# Substitutions in a minibinder against a Niallia endozanthoxylica M67 family metallopeptidase

The surface covered on this M67 family metallopeptidase from *Niallia endozanthoxylica* comprises a largely hydrophobic patch bordered by polar loops and charged side chains. A 64-residue minibinder lays its first helix across it. All structures and binding effects described here are computed, not measured.

Target sequence: MKKLVWDAMVDHCLQEAPYEACGLISGKGGKNETIWKMENIEHSSTRFAMDVKQMERVFKTMKLQGEELTGIYHSHPTALPYPSRNDIKNVHYPNAAYFIVSLSFGKPNVKCYRIKNSLVTHLKINVF

Starting binder: MDDIDFESLTPAEFGALAGTLARLAERLEERGLGSSSSSAALLLMSPRMRRRFRRRLRRNERAQ

Structure prediction before any mutation:
Amino acid sequence: MKKLVWDAMVDHCLQEAPYEACGLISGKGGKNETIWKMENIEHSSTRFAMDVKQMERVFKTMKLQGEELTGIYHSHPTALPYPSRNDIKNVHYPNAAYFIVSLSFGKPNVKCYRIKNSLVTHLKINVF
Amino acid sequence: MDDIDFESLTPAEFGALAGTLARLAERLEERGLGSSSSSAALLLMSPRMRRRFRRRLRRNERAQ
């Protein structure tokens, strides 16, 4: 993940607190190179959802830039950086990286997971 | 909603979109808003789009 993308993701999550923030990440060759901040239409501290028409527009823009969806992020303003039961249950994209930004311990804590067939695998984040 | 072209999406794009729709559907059911015609109309697809969505969802799952 580019440092710029990591910083922008964390800053977005801090700005939206105490509400959950969410967004999309794109790049080439599976690299996390571009951030797409999305509105959390749930306006909630414990849930998030994105507008599907806005998502479609963002996907088209990614393609025009020669990039593909590589990751999704959301924040846990008061919870650990681990996917909830609902997060796991609602996964339909096994190849994307799931970033969770926890704000519950005085500084941001970012974790990344692959979620496939209800199995959660911790992924290492390399920031460069 | 009825103008979303599911077939043009990559498996990852479709999966992300399906995930957010599942979150929205769950919220309506929890609030009892799924029985409200106004909430259902704002968030739910037409019967034709729901059939297209389900067909694509099964295909996307097989590609995993």

In the starting model, binder Leu17, Thr20 and Leu21 meet the target around Met50, Val52 and Met55, while binder Glu26 and Arg27 pair with target Lys89 and Glu42. Each variant is built on and compared with the current lead, the best design so far. All substitutions are in the binder.

## Met1Ala + Leu17Gln + Ala22Gln

This variant ranks far lower than the starting design, and no reliable complex emerges. Binder Met1 and Leu17 originally rest on target Val52, and Ala22 on target Asn90. Shortening one hydrophobic side chain and making another polar plausibly leaves Val52 poorly covered.

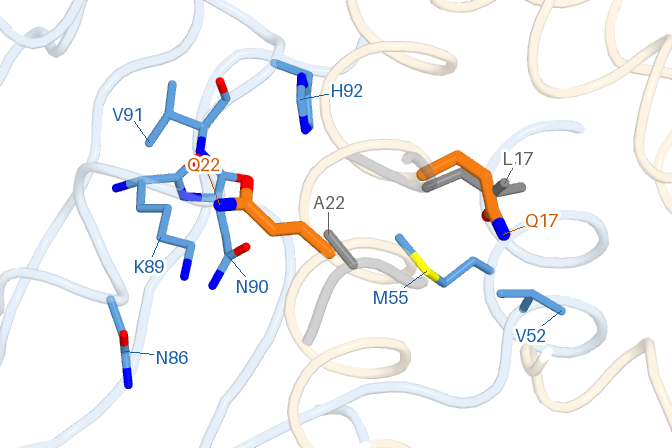
Leu17Gln + Ala22Gln superposed on the earlier pose near target Val52, Met55 and Asn90, with old side chains gray, new ones orange and target residues blue. Here and below, any dashes link polar atoms that lie close in one sampled model; the text follows the consensus of the predictions, so the two can differ.

## Ala16Ser + Leu21Lys

Predicted affinity is much lower, with no dependable placement of the binder. Its Ala16 grazes target Met55, Phe59, Leu69 and Ile72, and its Leu21 contacts target Val52. A hydroxyl and a charge may both be costly in these nonpolar surroundings.

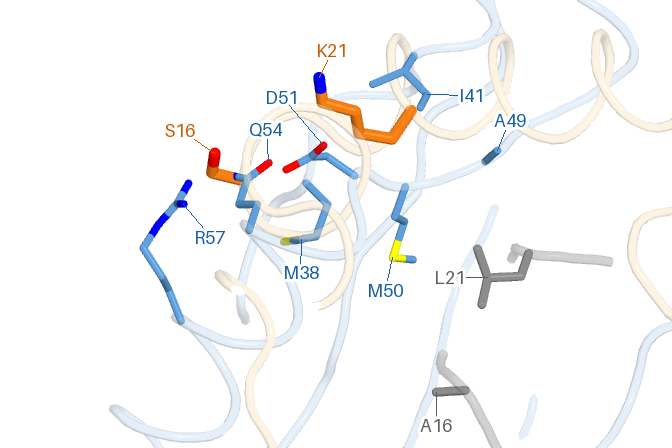
Ala16Ser + Leu21Lys overlaid on the earlier pose, with target Ile41, Ala49, Met50 and Asp51.

## Gly15Phe + Thr20Asn

The pair is expected to hurt severely, and the pose becomes uncertain. Binder Thr20 hydrogen-bonds to the backbone of target Met50, while Gly15 skims target His92 and Tyr93. A phenyl ring may not fit where glycine sits, although the two effects are not separated here.

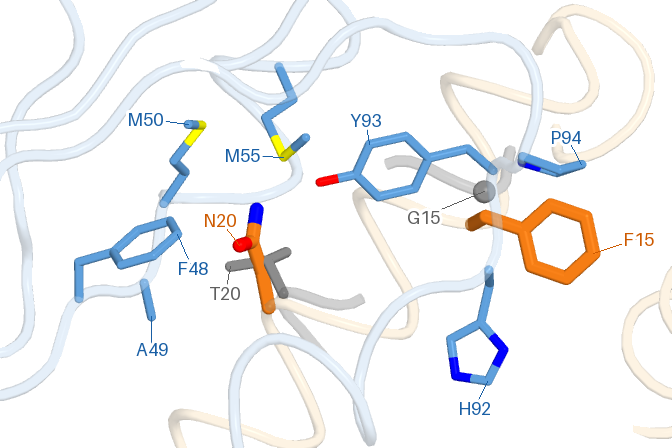
Gly15Phe + Thr20Asn in the earlier pose, beside target Met50, Met55, His92 and Tyr93.

## Ala12Met + Glu13Phe + Gly19Leu

The modelled interface deteriorates sharply, leaving no trustworthy arrangement. In the lead, binder Ala12 touches target Leu69, Glu13 touches Phe59, and Gly19 lies just against Asn90 and His92. Enlarging all three could hold the helix away from the target.

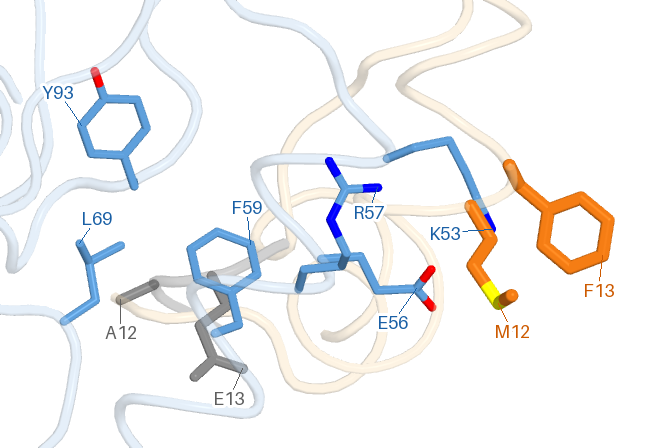
Glu13Phe + Ala12Met superposed on the earlier pose, near target Phe59 and Leu69.

## Thr20Asn + Leu42Glu

This variant ranks higher and becomes the current lead. Binder Asn20 retains threonine's hydrogen bond to the target Met50 backbone and its contact with Met55, and adds packing against Met50. Binder Arg23 gains a hydrogen bond to the target Phe48 backbone, though salt bridges to target Asp87 and Lys89 lapse.

Binder position 42, in the second helix, has no persistent target contact with either residue. Asn20 is thus the more visible contributor, without being isolated, and its acceptance here suggests that Gly15Phe caused the earlier setback.

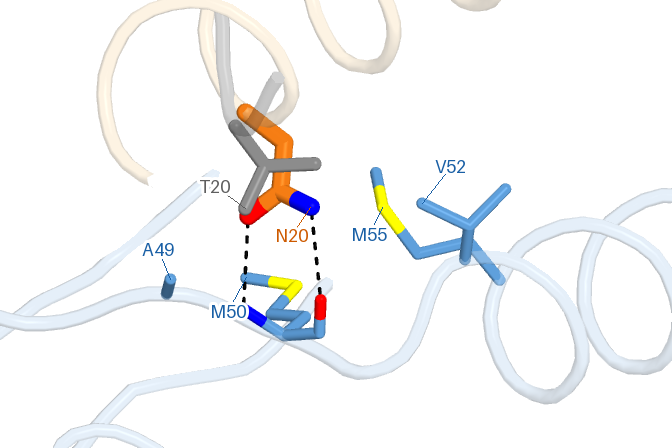
Thr20Asn beside target Ala49, Met50, Val52 and Met55.

## Leu21Phe + Leu24His + Gln64Lys

Predicted affinity is far lower. Binder Phe21 contacts target Val52 more fully than leucine does, and His24 keeps the contacts with target Ile41 and Ala49. At the binder's C-terminus, Lys64 still touches target Pro94 but loses Tyr93 and the hydrogen bond to the His92 backbone. That loss, or a polar ring replacing Leu24, may contribute.

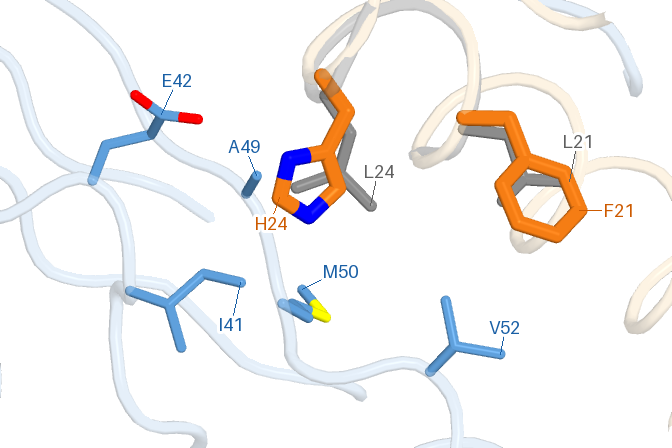
Leu24His + Leu21Phe against target Ile41, Ala49 and Val52.

## Ala12Thr + Asn20His

The variant ranks well below the current lead. Binder Thr12 adds target Ala96 to its Leu69 contact, and His20 spreads over target Phe48, Ala49, Met50 and Met55. However, the hydrogen bonds from binder positions 20 and 23 to the target backbone disappear, and broader packing apparently does not compensate.

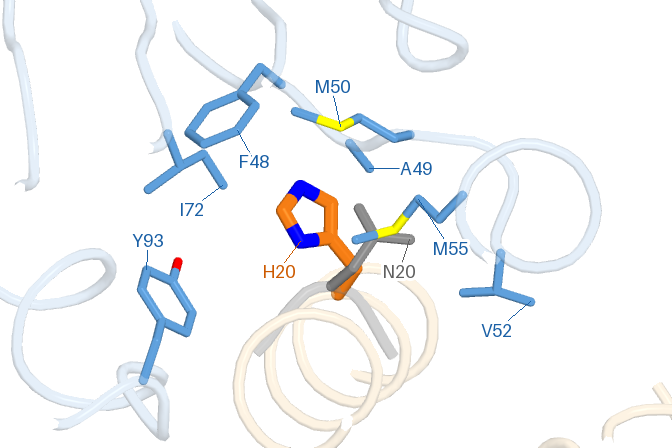
Asn20His among target Phe48, Ala49, Met50 and Met55.

## Ile4Leu + Leu17Ala + Leu57Val

Together these are expected to hurt greatly, and the binder cannot be placed reliably. Its Ile4 and Leu17 both cover target Val52 in the lead, with Leu17 also reaching Met55, whereas Leu57 has no stable target contact. Truncation to alanine probably leaves a hydrophobic gap.

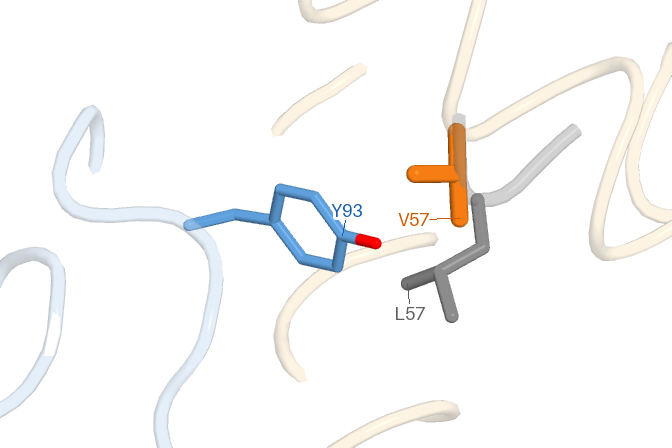
Leu57Val overlaid on the earlier pose, near target Tyr93.

## Leu17Ile + Glu29Ile + Gly34Ala

The modelled interface improves, and all three substitutions are carried forward. Binder Ile17 keeps target Val52 and Met55 and also reaches Phe59, suggesting that its branched shape suits this patch. Ile29 gives up glutamate's salt bridge to target Lys89, and loop position 34 remains without steady contact.

The binder's N-terminal loop also rearranges, trading a salt bridge to target Lys53 for packing and a backbone hydrogen bond, while binder Leu9 and Ala12 loosen from target Phe59 and Leu69. No single substitution can take the credit.

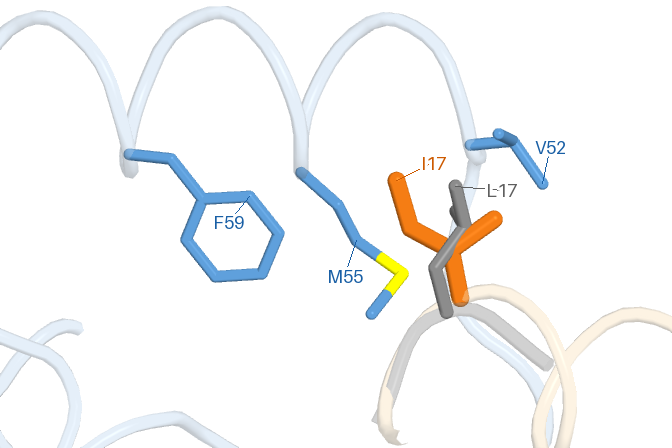
Leu17Ile against target Val52, Met55 and Phe59.

## Glu13Val + Ala16Ile + Ala22Arg

Here predicted affinity is lower. Binder Ile16 packs against target Phe59, Leu69 and Ile72, and Arg22 adds a hydrogen bond to target His92. Against these gains, Val13 loses glutamate's salt bridge to target Lys63 and its Leu69 contact, and the binder's N-terminal loop partly withdraws from target Lys53 and Glu56.

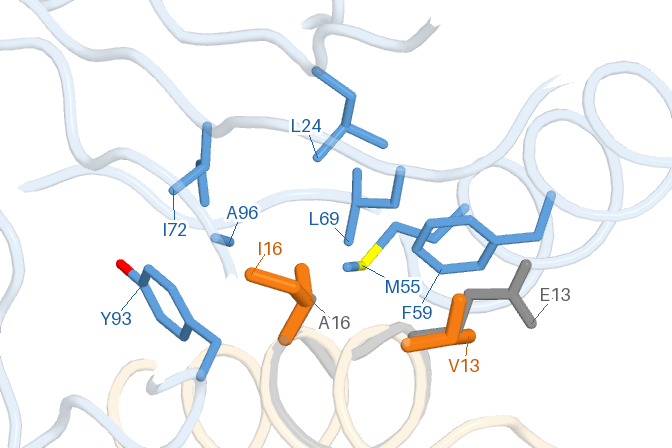
Ala16Ile + Glu13Val near target Phe59, Leu69 and Ile72.

## Ile4Val + Ala12Gly + Arg27Phe

This combination ranks far lower and yields no credible pose. Phenylalanine cannot reproduce the salt bridge from binder Arg27 to target Glu42. Valine also offers less than Ile4 to target Val52, Lys53 and Glu56, and glycine may destabilize the first helix.

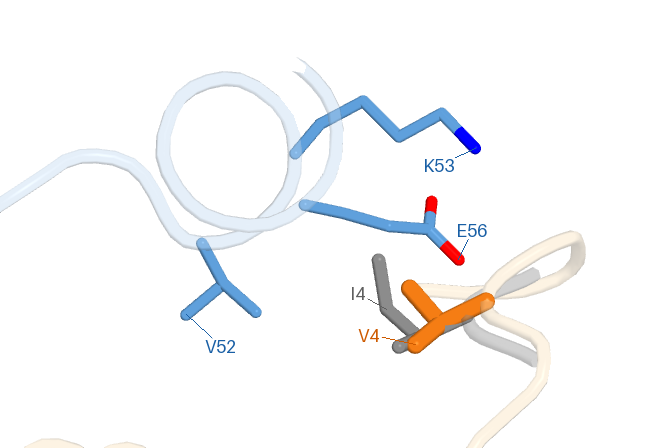
Ile4Val in the earlier pose, beside target Val52, Lys53 and Glu56.

## Ala16Ser + Glu26Trp

These substitutions are expected to hurt. Binder Ser16, like alanine, only brushes the hydrophobic patch. Trp26 sits loosely by target Asn86 and Lys89, forfeiting glutamate's salt bridge to Lys89 and hydrogen bond to Asn90. Because the pose survives with Ser16, Leu21Lys looks the likelier cause of its earlier loss.

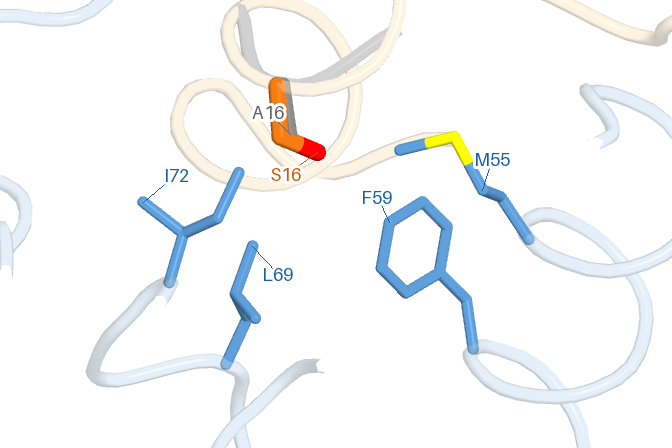
Ala16Ser facing target Met55, Phe59, Leu69 and Ile72.

## Ile4Leu + Arg27Tyr + Leu57Met

The modelled interface deteriorates so badly that the binder's position is unresolved. Tyrosine removes the charge that binder Arg27 presents to target Glu42. The other substitutions reshape side chains resting on target Val52 and Tyr93, and may share responsibility.

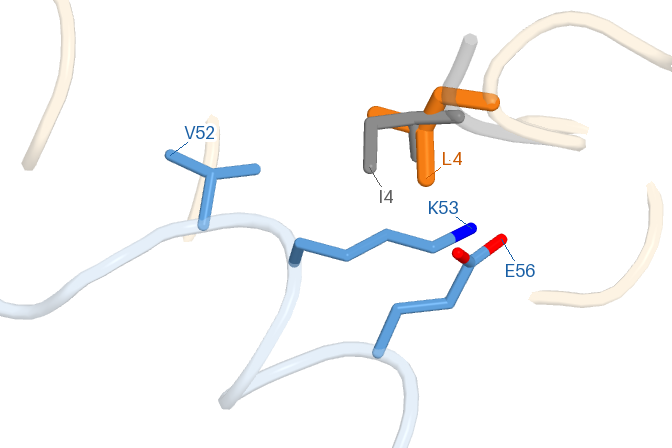
Ile4Leu superposed on the earlier pose, with target Val52, Lys53 and Glu56.

## Asp2Glu + Ala22Ile + Arg27His

Predicted affinity is again much lower, without a reliable complex. Binder Asp2, beside target Lys53, changes conservatively, but isoleucine could crowd target Asn90. Histidine, shorter than arginine and mostly neutral, is probably a poor partner for target Glu42.

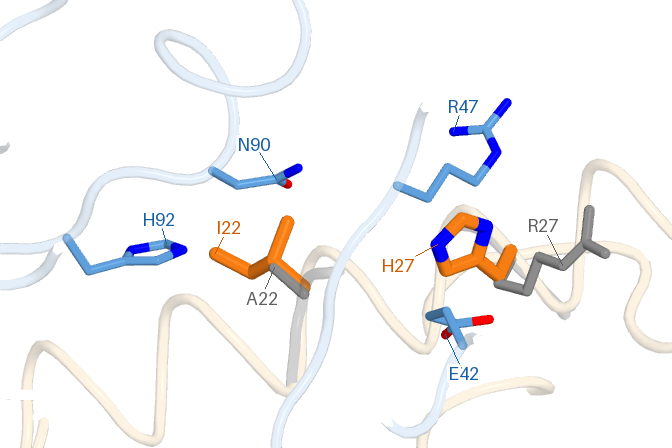
Arg27His + Ala22Ile overlaid on the earlier pose, near target Glu42, Arg47, Asn90 and His92.

## Glu13Ala + Asn20Asp + Gln64Leu

The variant falls far below the current lead in rank, and its docking is uncertain. Aspartate resembles binder Asn20 in shape but cannot donate a hydrogen bond, and brings a charge close to target Met50 and Met55. Ala13 cannot pair with target Lys63, while Leu64 replaces a glutamine that touches target Tyr93.

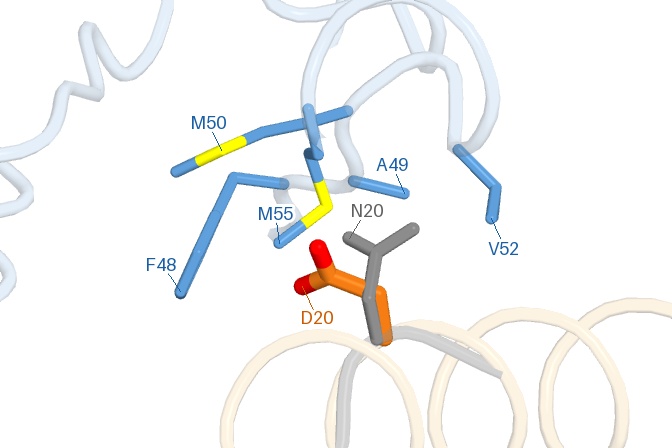
Asn20Asp in the earlier pose, among target Ala49, Met50 and Met55.

## Ala16Tyr + Asn20Val + Arg27Asn

This set is expected to hurt considerably. Binder Tyr16 reaches target Leu69, Gly71, Ile72 and Ala96, but Val20, though packed against target Met50, Val52 and Met55, loses the backbone hydrogen bond. Asn27 reduces the salt bridge with target Glu42 to a neutral hydrogen bond. Again, added packing seems not to offset lost polar interactions.

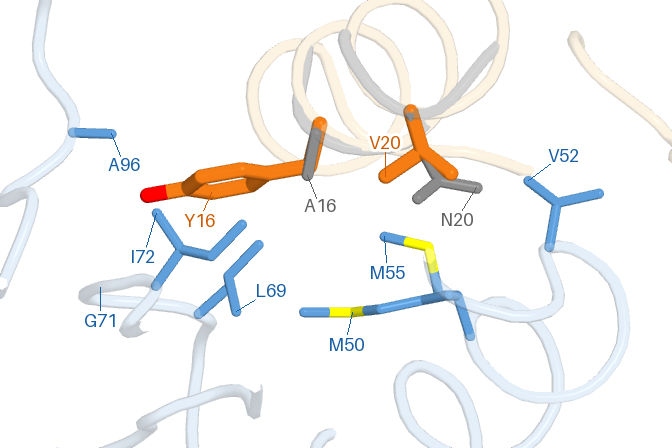
Ala16Tyr + Asn20Val with target Met50, Met55, Leu69 and Ile72.

## The final design and the target's preferences

The best design carries Leu17Ile + Thr20Asn + Glu29Ile + Gly34Ala + Leu42Glu. It ranks far higher than the start, and its interface is predicted with confidence.

Final binder: MDDIDFESLTPAEFGAIAGNLARLAERLIERGLASSSSSAAELLMSPRMRRRFRRRLRRNERAQ

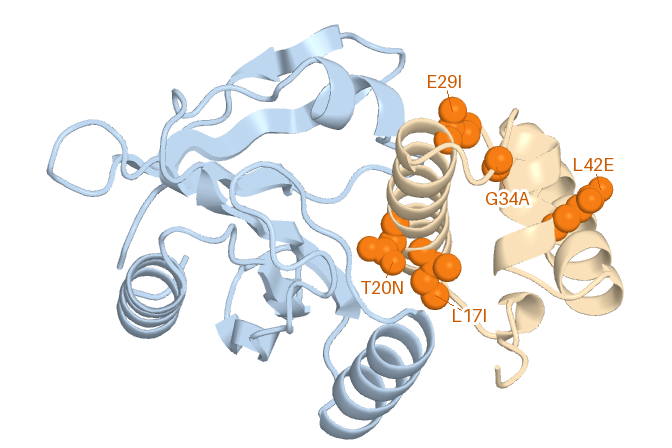
The final complex, with the target pale blue, the binder pale orange and side chains differing from the start as orange spheres.

Because every variant combines substitutions, individual preferences remain inferences. The predictions favor aliphatic binder side chains over target Val52, Met55 and Phe59, supplied by Ile4, Ile17 and Leu21. At binder position 20 they favor a compact, neutral residue that hydrogen-bonds to the target Met50 backbone, as asparagine does, with Arg23 bonding to the target Phe48 backbone nearby.

Around this core, they favor complementary charges: binder Glu13 with target Lys63, Glu26 with Lys89, and Arg27 with Glu42, despite the neighboring target Arg47. They disfavor polar or truncated residues at binder position 17, added bulk at positions 12, 15, 16, 19 and 22, and exchanging the polar interactions at positions 13, 20, 26 and 27 for packing alone.